Fitting an antibody to a greasy patch with an acidic rim

A hydrophobic patch bordered by carboxylates asks two things of a binder: it must bury nonpolar surface, and it must supply partners for the polar groups it strips of water along the way. That was the problem posed by this site on a SnoaL-like domain-containing protein from an unclassified Phenylobacterium. All structures and effects on binding described here were computed, and none was measured at the bench.

Target: MSTATLQVPSAQAAMKAAFDRYHVGWETRDAARIASLHSIDSVFLLHDGSPAVVGRENIRRHVEGLFETYPGLAFEPAHRTLFGDGRWVFDYTMVLGSADKKARVKMVDVVDVNAAGEVTRKEVFLDPAEAQAALAGAGLA

Starting antibody Fv: VH: QVQLQQSGAELARPGASVKLSCKASGYTSTFDSVQWLKQRPGQGLEWIGAIYSFFSTTKFTQKFKDKATLTADKSSTTAYMQLSSLASEDSAVYYCARFDPGLSSIAYWGQGTTLTVSS VL: QAVVTQESALTTSPGETVTLTCRSSTGAVTEDHRANWVQEKPDHLFTGLIGGTSNRTPGVPARFSGSLIGDKAALIITGAQTEDEAIYFCALRYGLIWVFGGGTKLTVL

A model of the two together, with the target as the first chain:
């Protein structure tokens, strides 16, 4: 029988809390809530050749456009999220399209979080050729 | 303000292809989508399709899905529509327009490109 | 495919209120159709006036408003002016596809 080890609150536990809070807006399709959890100068970058979206208000408009354009847009976690100090890495599948024809695109986010728990940088990584093929197969490209 | 400048008039033969362009200026830090429309003389507008900055995804009216191909050059803020297997019914004025998702509006329109298909 | 139907022509006078309507072949027009109104003036000058049923594009005069009335979308011009003489197109969204009406020619005499 060992004595209880003193546990210093971990950066991973804080990062998991920030991760969970951040993703409520994505689950509820709430662009204003998502944007409120980005810092004022936050950067969102999709690695498909698109330019970065810079600033909380621009991110809000971008996310509104995604939800307006794609009512069925959804995300399926791969349950391999890594929580670090000031950063999480999130492995998931984006699902896009109609009930009849769905594109499924594998993605990884690398996300920087400040001490206030705000996202300061979100980079979304994917294989653009595989994404294009999936979208074409669903009639979206 | 957003301004859309379309390429000049085109004359083509039946069976050929043509590529029309649409360049945006006054663009904010957010690139949304470019809509494409057709208007034949004395006829209403037909929505052809759209290309979105999100993964360069596209959507088409069924009639045009095998007729039109949409592409974009994000670095030059230019969108393109290629029309293939041209026939006389493809003679029309073609418009590009920008969708504003905050207004749910096809708000800003180009000046149109006239395509004439003749033998 | 759905058909969007508009009056072919309407005549009004300066200062009068005129209502243009937009009907869907699939049933009642709802907010999900994102009703749009687009003005065409001579020499193919197109301006988006209203989107999402009632959202006025910045710079569009306040006399233009949009709403749902009964089963239809409506463009209301309150106090029509001579420069409002134009063709007005309605567009409705079905899923991710837009369908345009035939346009209403508004004459202001």
């Amino acid at each position: 029988m060992s004595t209880a080890t003193l546990q210093v609150p971990s950066a991973q536990a804080a990062m998991k809390a920030a991760f969970d809070r951040y993703h409520v807006g994505w689950e509820t399709r709430d662009a204003a809530r998502i944007a409120s959890l980005h810092s004022i100068d936050s950067v969102f970058l999709l690695h498909d050749g698109s330019p970065a979206v810079v600033g909380r208000e621009n991110i809000r408009r971008h996310v509104e456009g995604l939800f307006e354009t794609y009512p069925g847009l959804a995300f399926e976690p791969a349950h391999r999220t890594l929580f670090g100090d000031g950063r999480w890495v999130f492995d998931y599948t984006m699902v896009l399209g109609s009930a009849d024809k769905k594109a499924r695109v594998k993605m990884v986010d690398v996300v920087d979080v400040n001490a206030a728990g705000e996202v300061t940088r979100k980079e979304v990584f994917l294989d653009p050729a595989e994404a294009q093929a999936a979208l074409a197969g669903a009639g979206l490209a | 303000q957003v301004q859309l400048q379309q390429s000049g008039a085109e004359l083509a033969r039946p069976g050929a292809s043509v590529k029309l362009s649409c360049k945006a200026s006054g663009y904010t830090s957010t690139f949304d989508s470019v809509q494409w429309l057709k208007q034949r003389p004395g006829q209403g507008l037909e929505w052809i399709g759209a290309i979105y900055s999100f993964f360069s995804t596209t959507k088409f009216t069924q009639k045009f899905k095998d007729k039109a191909t949409l592409t974009a050059d994000k670095s030059s803020t230019t969108a393109y529509m290629q029309l293939s297997s041209l026939a006389s019914e493809d003679s029309a004025v073609y418009y590009c327009a920008r969708f504003d998702p905050g207004l749910s509006s096809i708000a800003y329109w180009g000046q149109g490109t006239t395509l004439t298909v003749s033998s | 495919q759905a058909v969007v139907t508009q009056e072919s022509a309407l005549t009004t006078s300066p200062g009068e209120t005129v209502t243009l309507t937009c009907r869907s072949s699939t049933g009642a027009v709802t907010e999900d159709h994102r009703a749009n109104w687009v003005q065409e003036k001579p020499d193919h000058l197109f301006t988006g006036l209203i989107g999402g049923t009632s959202n006025r594009t910045p710079g569009v005069p306040a006399r233009f408003s949009g709403s749902l009335i009964g089963d239809k979308a409506a463009l209301i011009i309150t106090g029509a002016q001579t420069e409002d003489e134009a063709i007005y197109f309605c567009a409705l969204r079905y899923g991710l596809i837009w369908v345009f009406g035939g346009g209403t020619k508004l004459t202001v005499l």

Numbering runs sequentially along each chain. Antibody residues are marked VH or VL, and unmarked residues belong to the target.

In the starting model, VH Phe54 and VH Phe55 of CDR-H2 covered a patch that included Leu46, Leu66, Tyr70, Met94, Met107, Leu126 and Leu135. Beside it, a target helix presented Gly65 to VH Pro101, Thr69 to VH Tyr52, and Glu68 to salt bridges from VL Arg34 and VL Arg93. Each variant was compared with its parent, the best design up to that point.

VH F55N + VH T58V was predicted to be strongly deleterious. No reliable pose emerged, so the explanation rests on the parent, where VH Phe55 lay against Leu46, Met94, Met107, Leu126 and Leu135. A small polar amide would cover that surface poorly. VH Thr58 bonded to Leu140 through its backbone, which valine could also do, making position 55 the likelier cause, though this was not isolated.

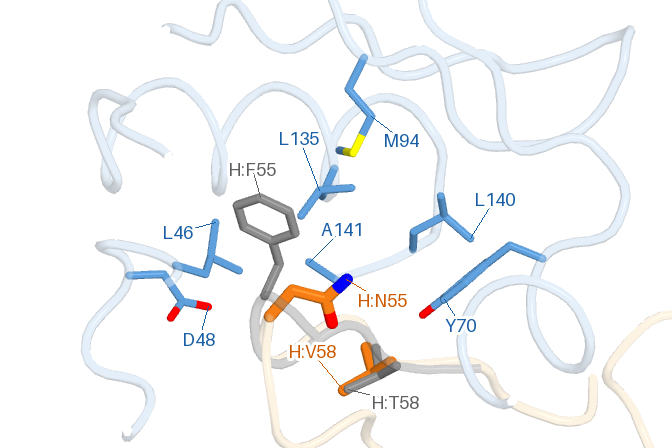
VH F55N + VH T58V laid onto the parent's pose near Leu46, Asp48, Met94, Leu135 and Leu140, with old side chains gray, new ones orange and target residues blue. These views use one predicted model apiece and draw its polar contacts as dashes; some don't hold up in repeat predictions, and the text doesn't count them.

VH T30S + VH S104K outperformed the parent in silico and was carried forward. VH Ser30 only grazed His62, as the threonine had. In CDR-H3, VH Lys104 gave up the serine's hydrogen bond to Glu68 and merely brushed that residue. Elsewhere, VH Asp32 settled against Gly65, while VH Phe55 lost its hold on Asp48. Extra positive charge near an acidic helix may have helped, but the contacts offered no clear explanation.

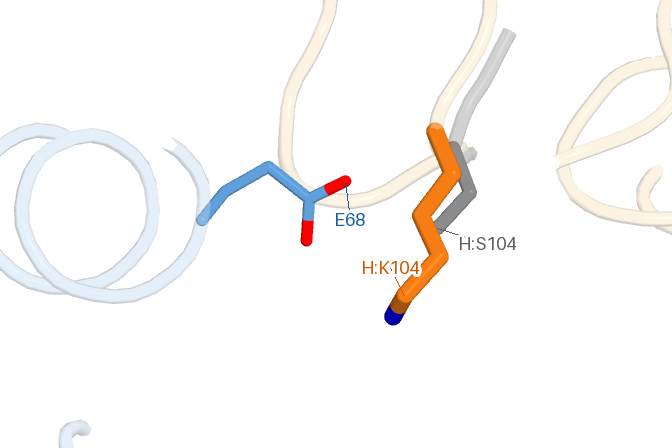
VH S104K beside Glu68.

VH T28I was predicted to be neutral and was not kept. Neither threonine nor isoleucine at this CDR-H1 position made steady contact with the target, so the added hydrophobic surface presumably had nothing to bury itself against, and small shifts around Asp48 and Ser50 brought no net gain.

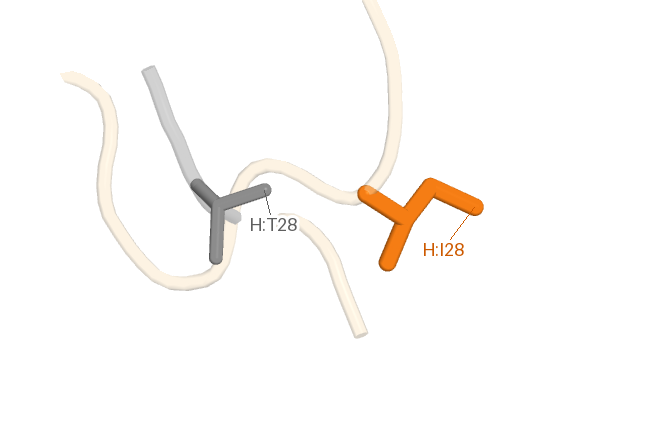
VH T28I, with the old binder laid onto the new pose and no target residue close enough to draw.

VH D100Y gave a poorer predicted binder. The CDR-H3 aspartate had no steady target partner, and the tyrosine only skimmed Arg61, while VH Asp32 lost its contact with Gly65. The aspartate may have helped shape the loop, a role that target contacts would not reveal.

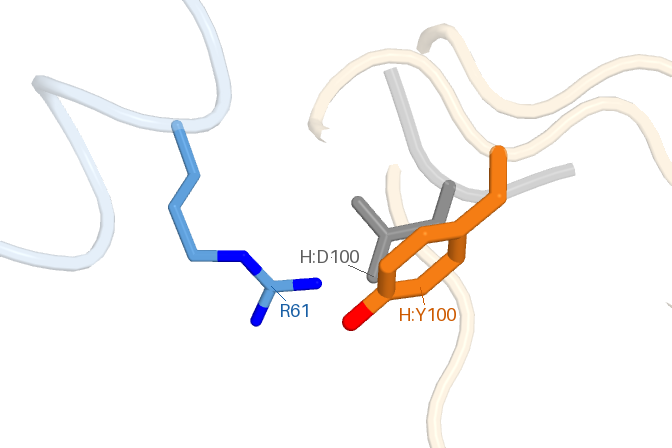
VH D100Y near Arg61.

For VH Y27D + VH F55Y, the predicted effect was strongly negative. Position 27 made no steady target contact with either side chain. VH Tyr55 kept Met107 and Leu126 but favored Leu46 and Met94 over Ala131 and Leu135. Bringing a hydroxyl into this greasy environment could be costly, and so could replacing an aromatic residue that often supports CDR-H1. The pair left those possibilities unresolved.

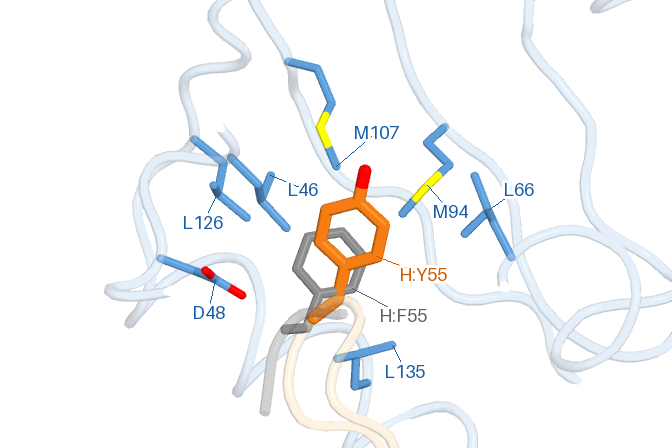
VH F55Y among Leu46, Asp48, Met94, Met107, Leu126 and Leu135.

VH D100S + VL R93Q was predicted to diminish binding sharply, and the complex could not be placed with confidence. In the parent, VL Arg93 of CDR-L3 formed a salt bridge with Glu68, which neutral glutamine cannot reproduce. That loss was a plausible cause, but the variant also removed VH Asp100, whose earlier replacement had been unfavorable by itself.

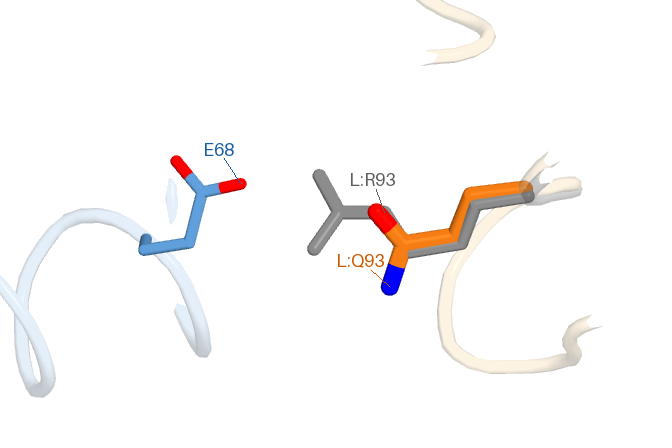
VL R93Q laid onto the parent's pose beside Glu68.

VH G102Q + VL R34Q underperformed by a wide margin in silico, again without a dependable pose. VL Arg34 of CDR-L1 had supplied the other salt bridge to Glu68. VH Gly102 had lightly touched Glu64, and a side chain there might crowd the helix or restrict the backbone of CDR-H3. Either replacement could have done the damage.

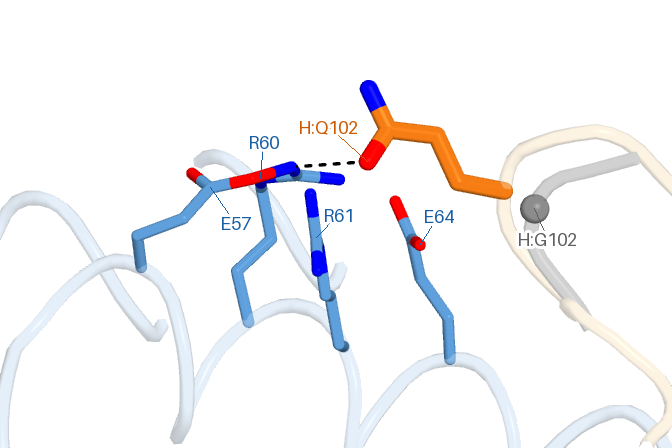
VH G102Q near Glu57, Arg60, Arg61 and Glu64.

VH K104F + VL L96I was predicted to be deleterious. The phenylalanine rested against Glu68 more fully than the lysine had, but brought no charge to complement it. Meanwhile, VL Ile96 lost the leucine's contact with Thr69, perhaps because its branch lies closer to the backbone. The added packing evidently did not offset what the pair gave up.

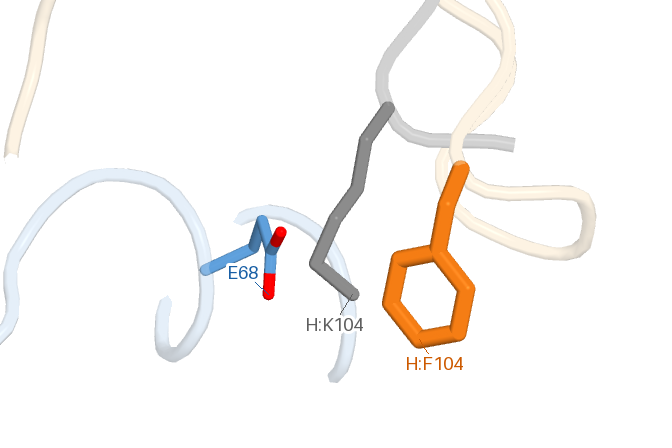
VH K104F beside Glu68.

VH F55I + VL E31D was predicted to boost binding and became the parent. VH Ile55 kept Leu135, let go of Met107, Leu126 and Ala131, and restored a backbone hydrogen bond to Asp48. VL position 31 had no steady target contact before or after. A compact hydrophobic side chain may have let CDR-H2 seat better, although the two replacements were not tested apart.

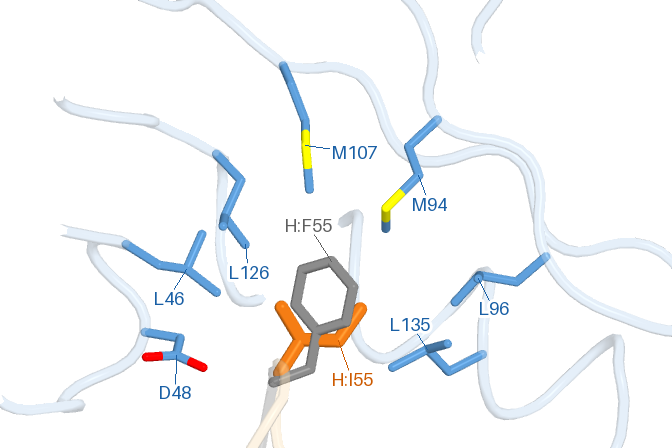
VH F55I among Leu46, Asp48, Met94, Met107, Leu126 and Leu135.

VH D32N produced a far better predicted binder and was retained. The CDR-H1 aspartate had no steady contact in the parent, whereas the asparagine hydrogen-bonded to Thr69 and the backbone of Gly65. An amide can donate to a backbone carbonyl, which a carboxylate cannot, and it removes a negative charge near the acidic helix. CDR-H2 shifted too: VH Phe54 left Leu66 for Met107, Leu126 and Leu135, while VH Thr57 lost its hydrogen bond to Tyr70.

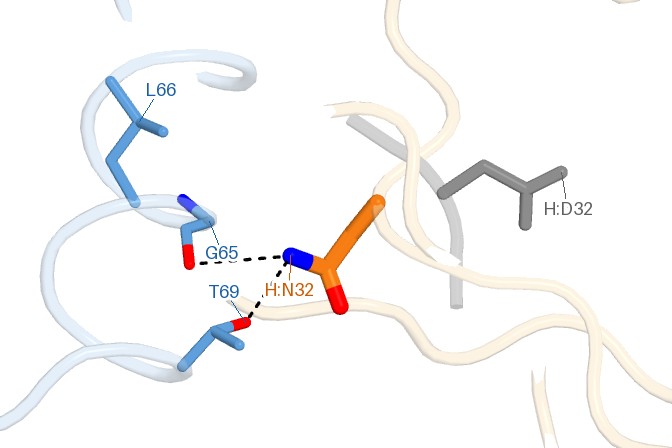
VH D32N beside Gly65, Leu66 and Thr69.

The predicted effect of VH N32Q was negative. Glutamine offered the same amide one methylene farther out, yet both hydrogen bonds vanished, and VH Phe54 slipped back to Leu66. Together with the aspartate result, this suggested that the position needed both the right chemistry and the right reach.

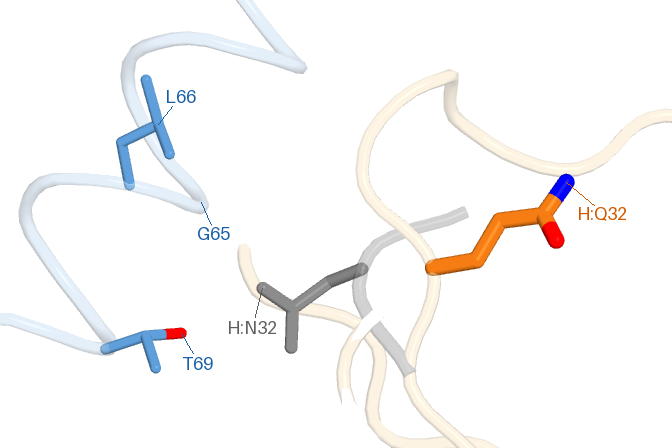
VH N32Q beside Gly65, Leu66 and Thr69.

VH Y52H + VH I55F fell far short of the parent in silico. VH His52 still leaned on Thr69, as the tyrosine had. In the parent, VH Ile55 made backbone hydrogen bonds to Asp48 and Gln132. The phenylalanine lost these and took over Met107, Leu126 and Leu135 from VH Phe54. The adjacent rings seemed to compete for one surface, though the histidine may have shared the blame.

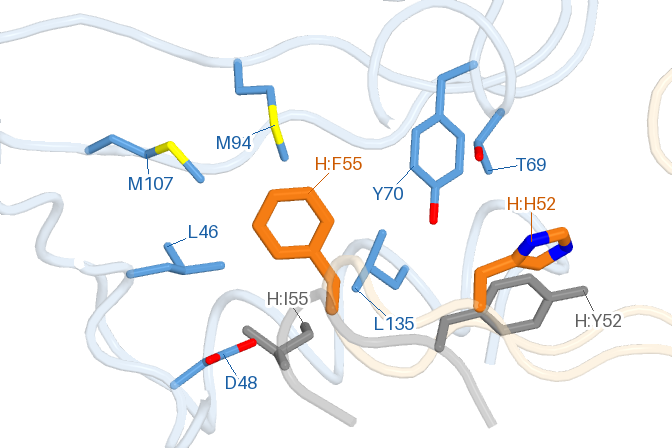
VH Y52H + VH I55F near Asp48, Thr69, Tyr70, Met94, Met107 and Leu135.

VH P101N was predicted to weaken binding greatly. The proline had fitted against Glu64, Gly65 and Glu68, but the asparagine made only glancing contact with the last two. Glycine leaves a flat spot on a helix that suits a compact ring, and proline probably stiffened CDR-H3 as well. VH Phe54 again withdrew from Met107, Leu126 and Leu135, hinting that the helix and patch contacts were coupled.

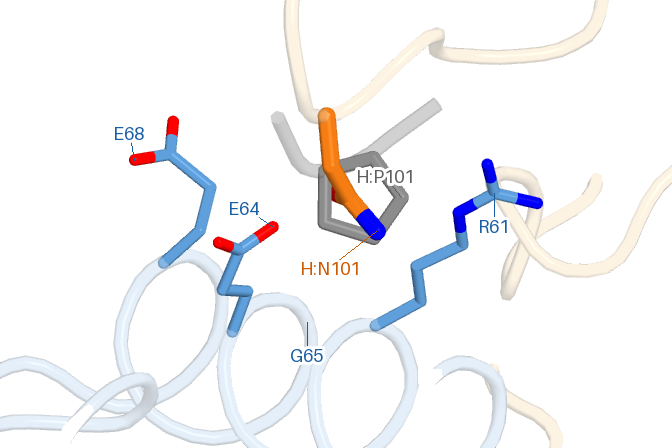
VH P101N against Arg61, Glu64, Gly65 and Glu68.

VH F54L underperformed in silico. Leucine kept Tyr70 and Met94 and gained Leu66 and a backbone hydrogen bond to Tyr70, but it lost Leu46, Met107, Leu126 and Leu135. Neighboring VH Ile55 also came away from Ala131 and Gln132. Hydrophobicity alone was apparently insufficient without the breadth of the aromatic ring.

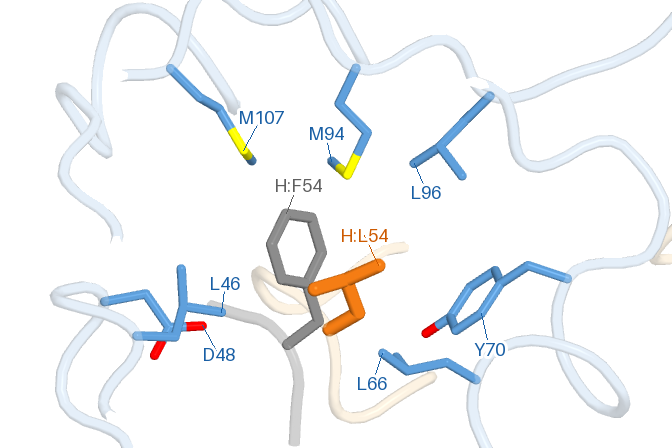
VH F54L among Leu46, Leu66, Tyr70, Met94, Leu96 and Met107.

The best design overall carried VH T30S + VH D32N + VH F55I + VH S104K + VL E31D. It was a far better predicted binder than the starting antibody, with a confidently modelled interface.

Final Fv: VH: QVQLQQSGAELARPGASVKLSCKASGYTSSFNSVQWLKQRPGQGLEWIGAIYSFISTTKFTQKFKDKATLTADKSSTTAYMQLSSLASEDSAVYYCARFDPGLKSIAYWGQGTTLTVSS VL: QAVVTQESALTTSPGETVTLTCRSSTGAVTDDHRANWVQEKPDHLFTGLIGGTSNRTPGVPARFSGSLIGDKAALIITGAQTEDEAIYFCALRYGLIWVFGGGTKLTVL

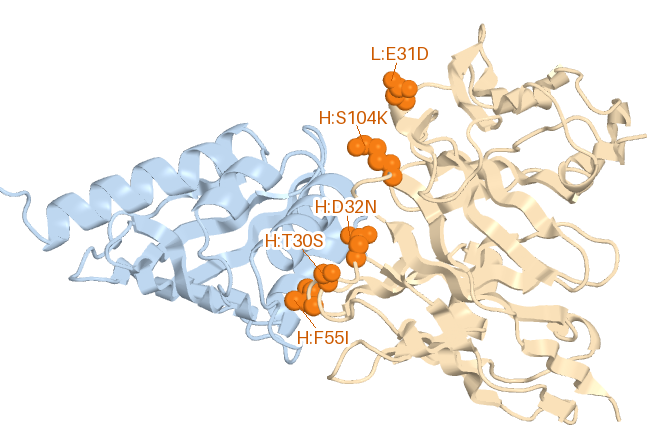
The final complex, with the target pale blue, the binder pale orange and side chains that differ from the start as orange spheres.

For the hydrophobic patch, the predictions favored a broad aromatic ring at VH 54, with a smaller nonpolar neighbor, VH Ile55, whose backbone could reach Asp48 and Gln132. Along the helix, they favored asparagine at VH 32 to bond with Gly65 and Thr69, and proline at VH 101 to sit close against it. Glu68 was surrounded by positive side chains in the best model, with salt bridges from VL Arg34 and VL Arg93 and packing from VH Lys104, although these were only tested in paired replacements.

The models argued against a charged or longer side chain at VH 32, a leucine at VH 54, an asparagine at VH 101 and a tyrosine in place of VH Asp100. With less certainty, they also discouraged polar groups or a second ring at VH 55 and the removal of positive charge around Glu68.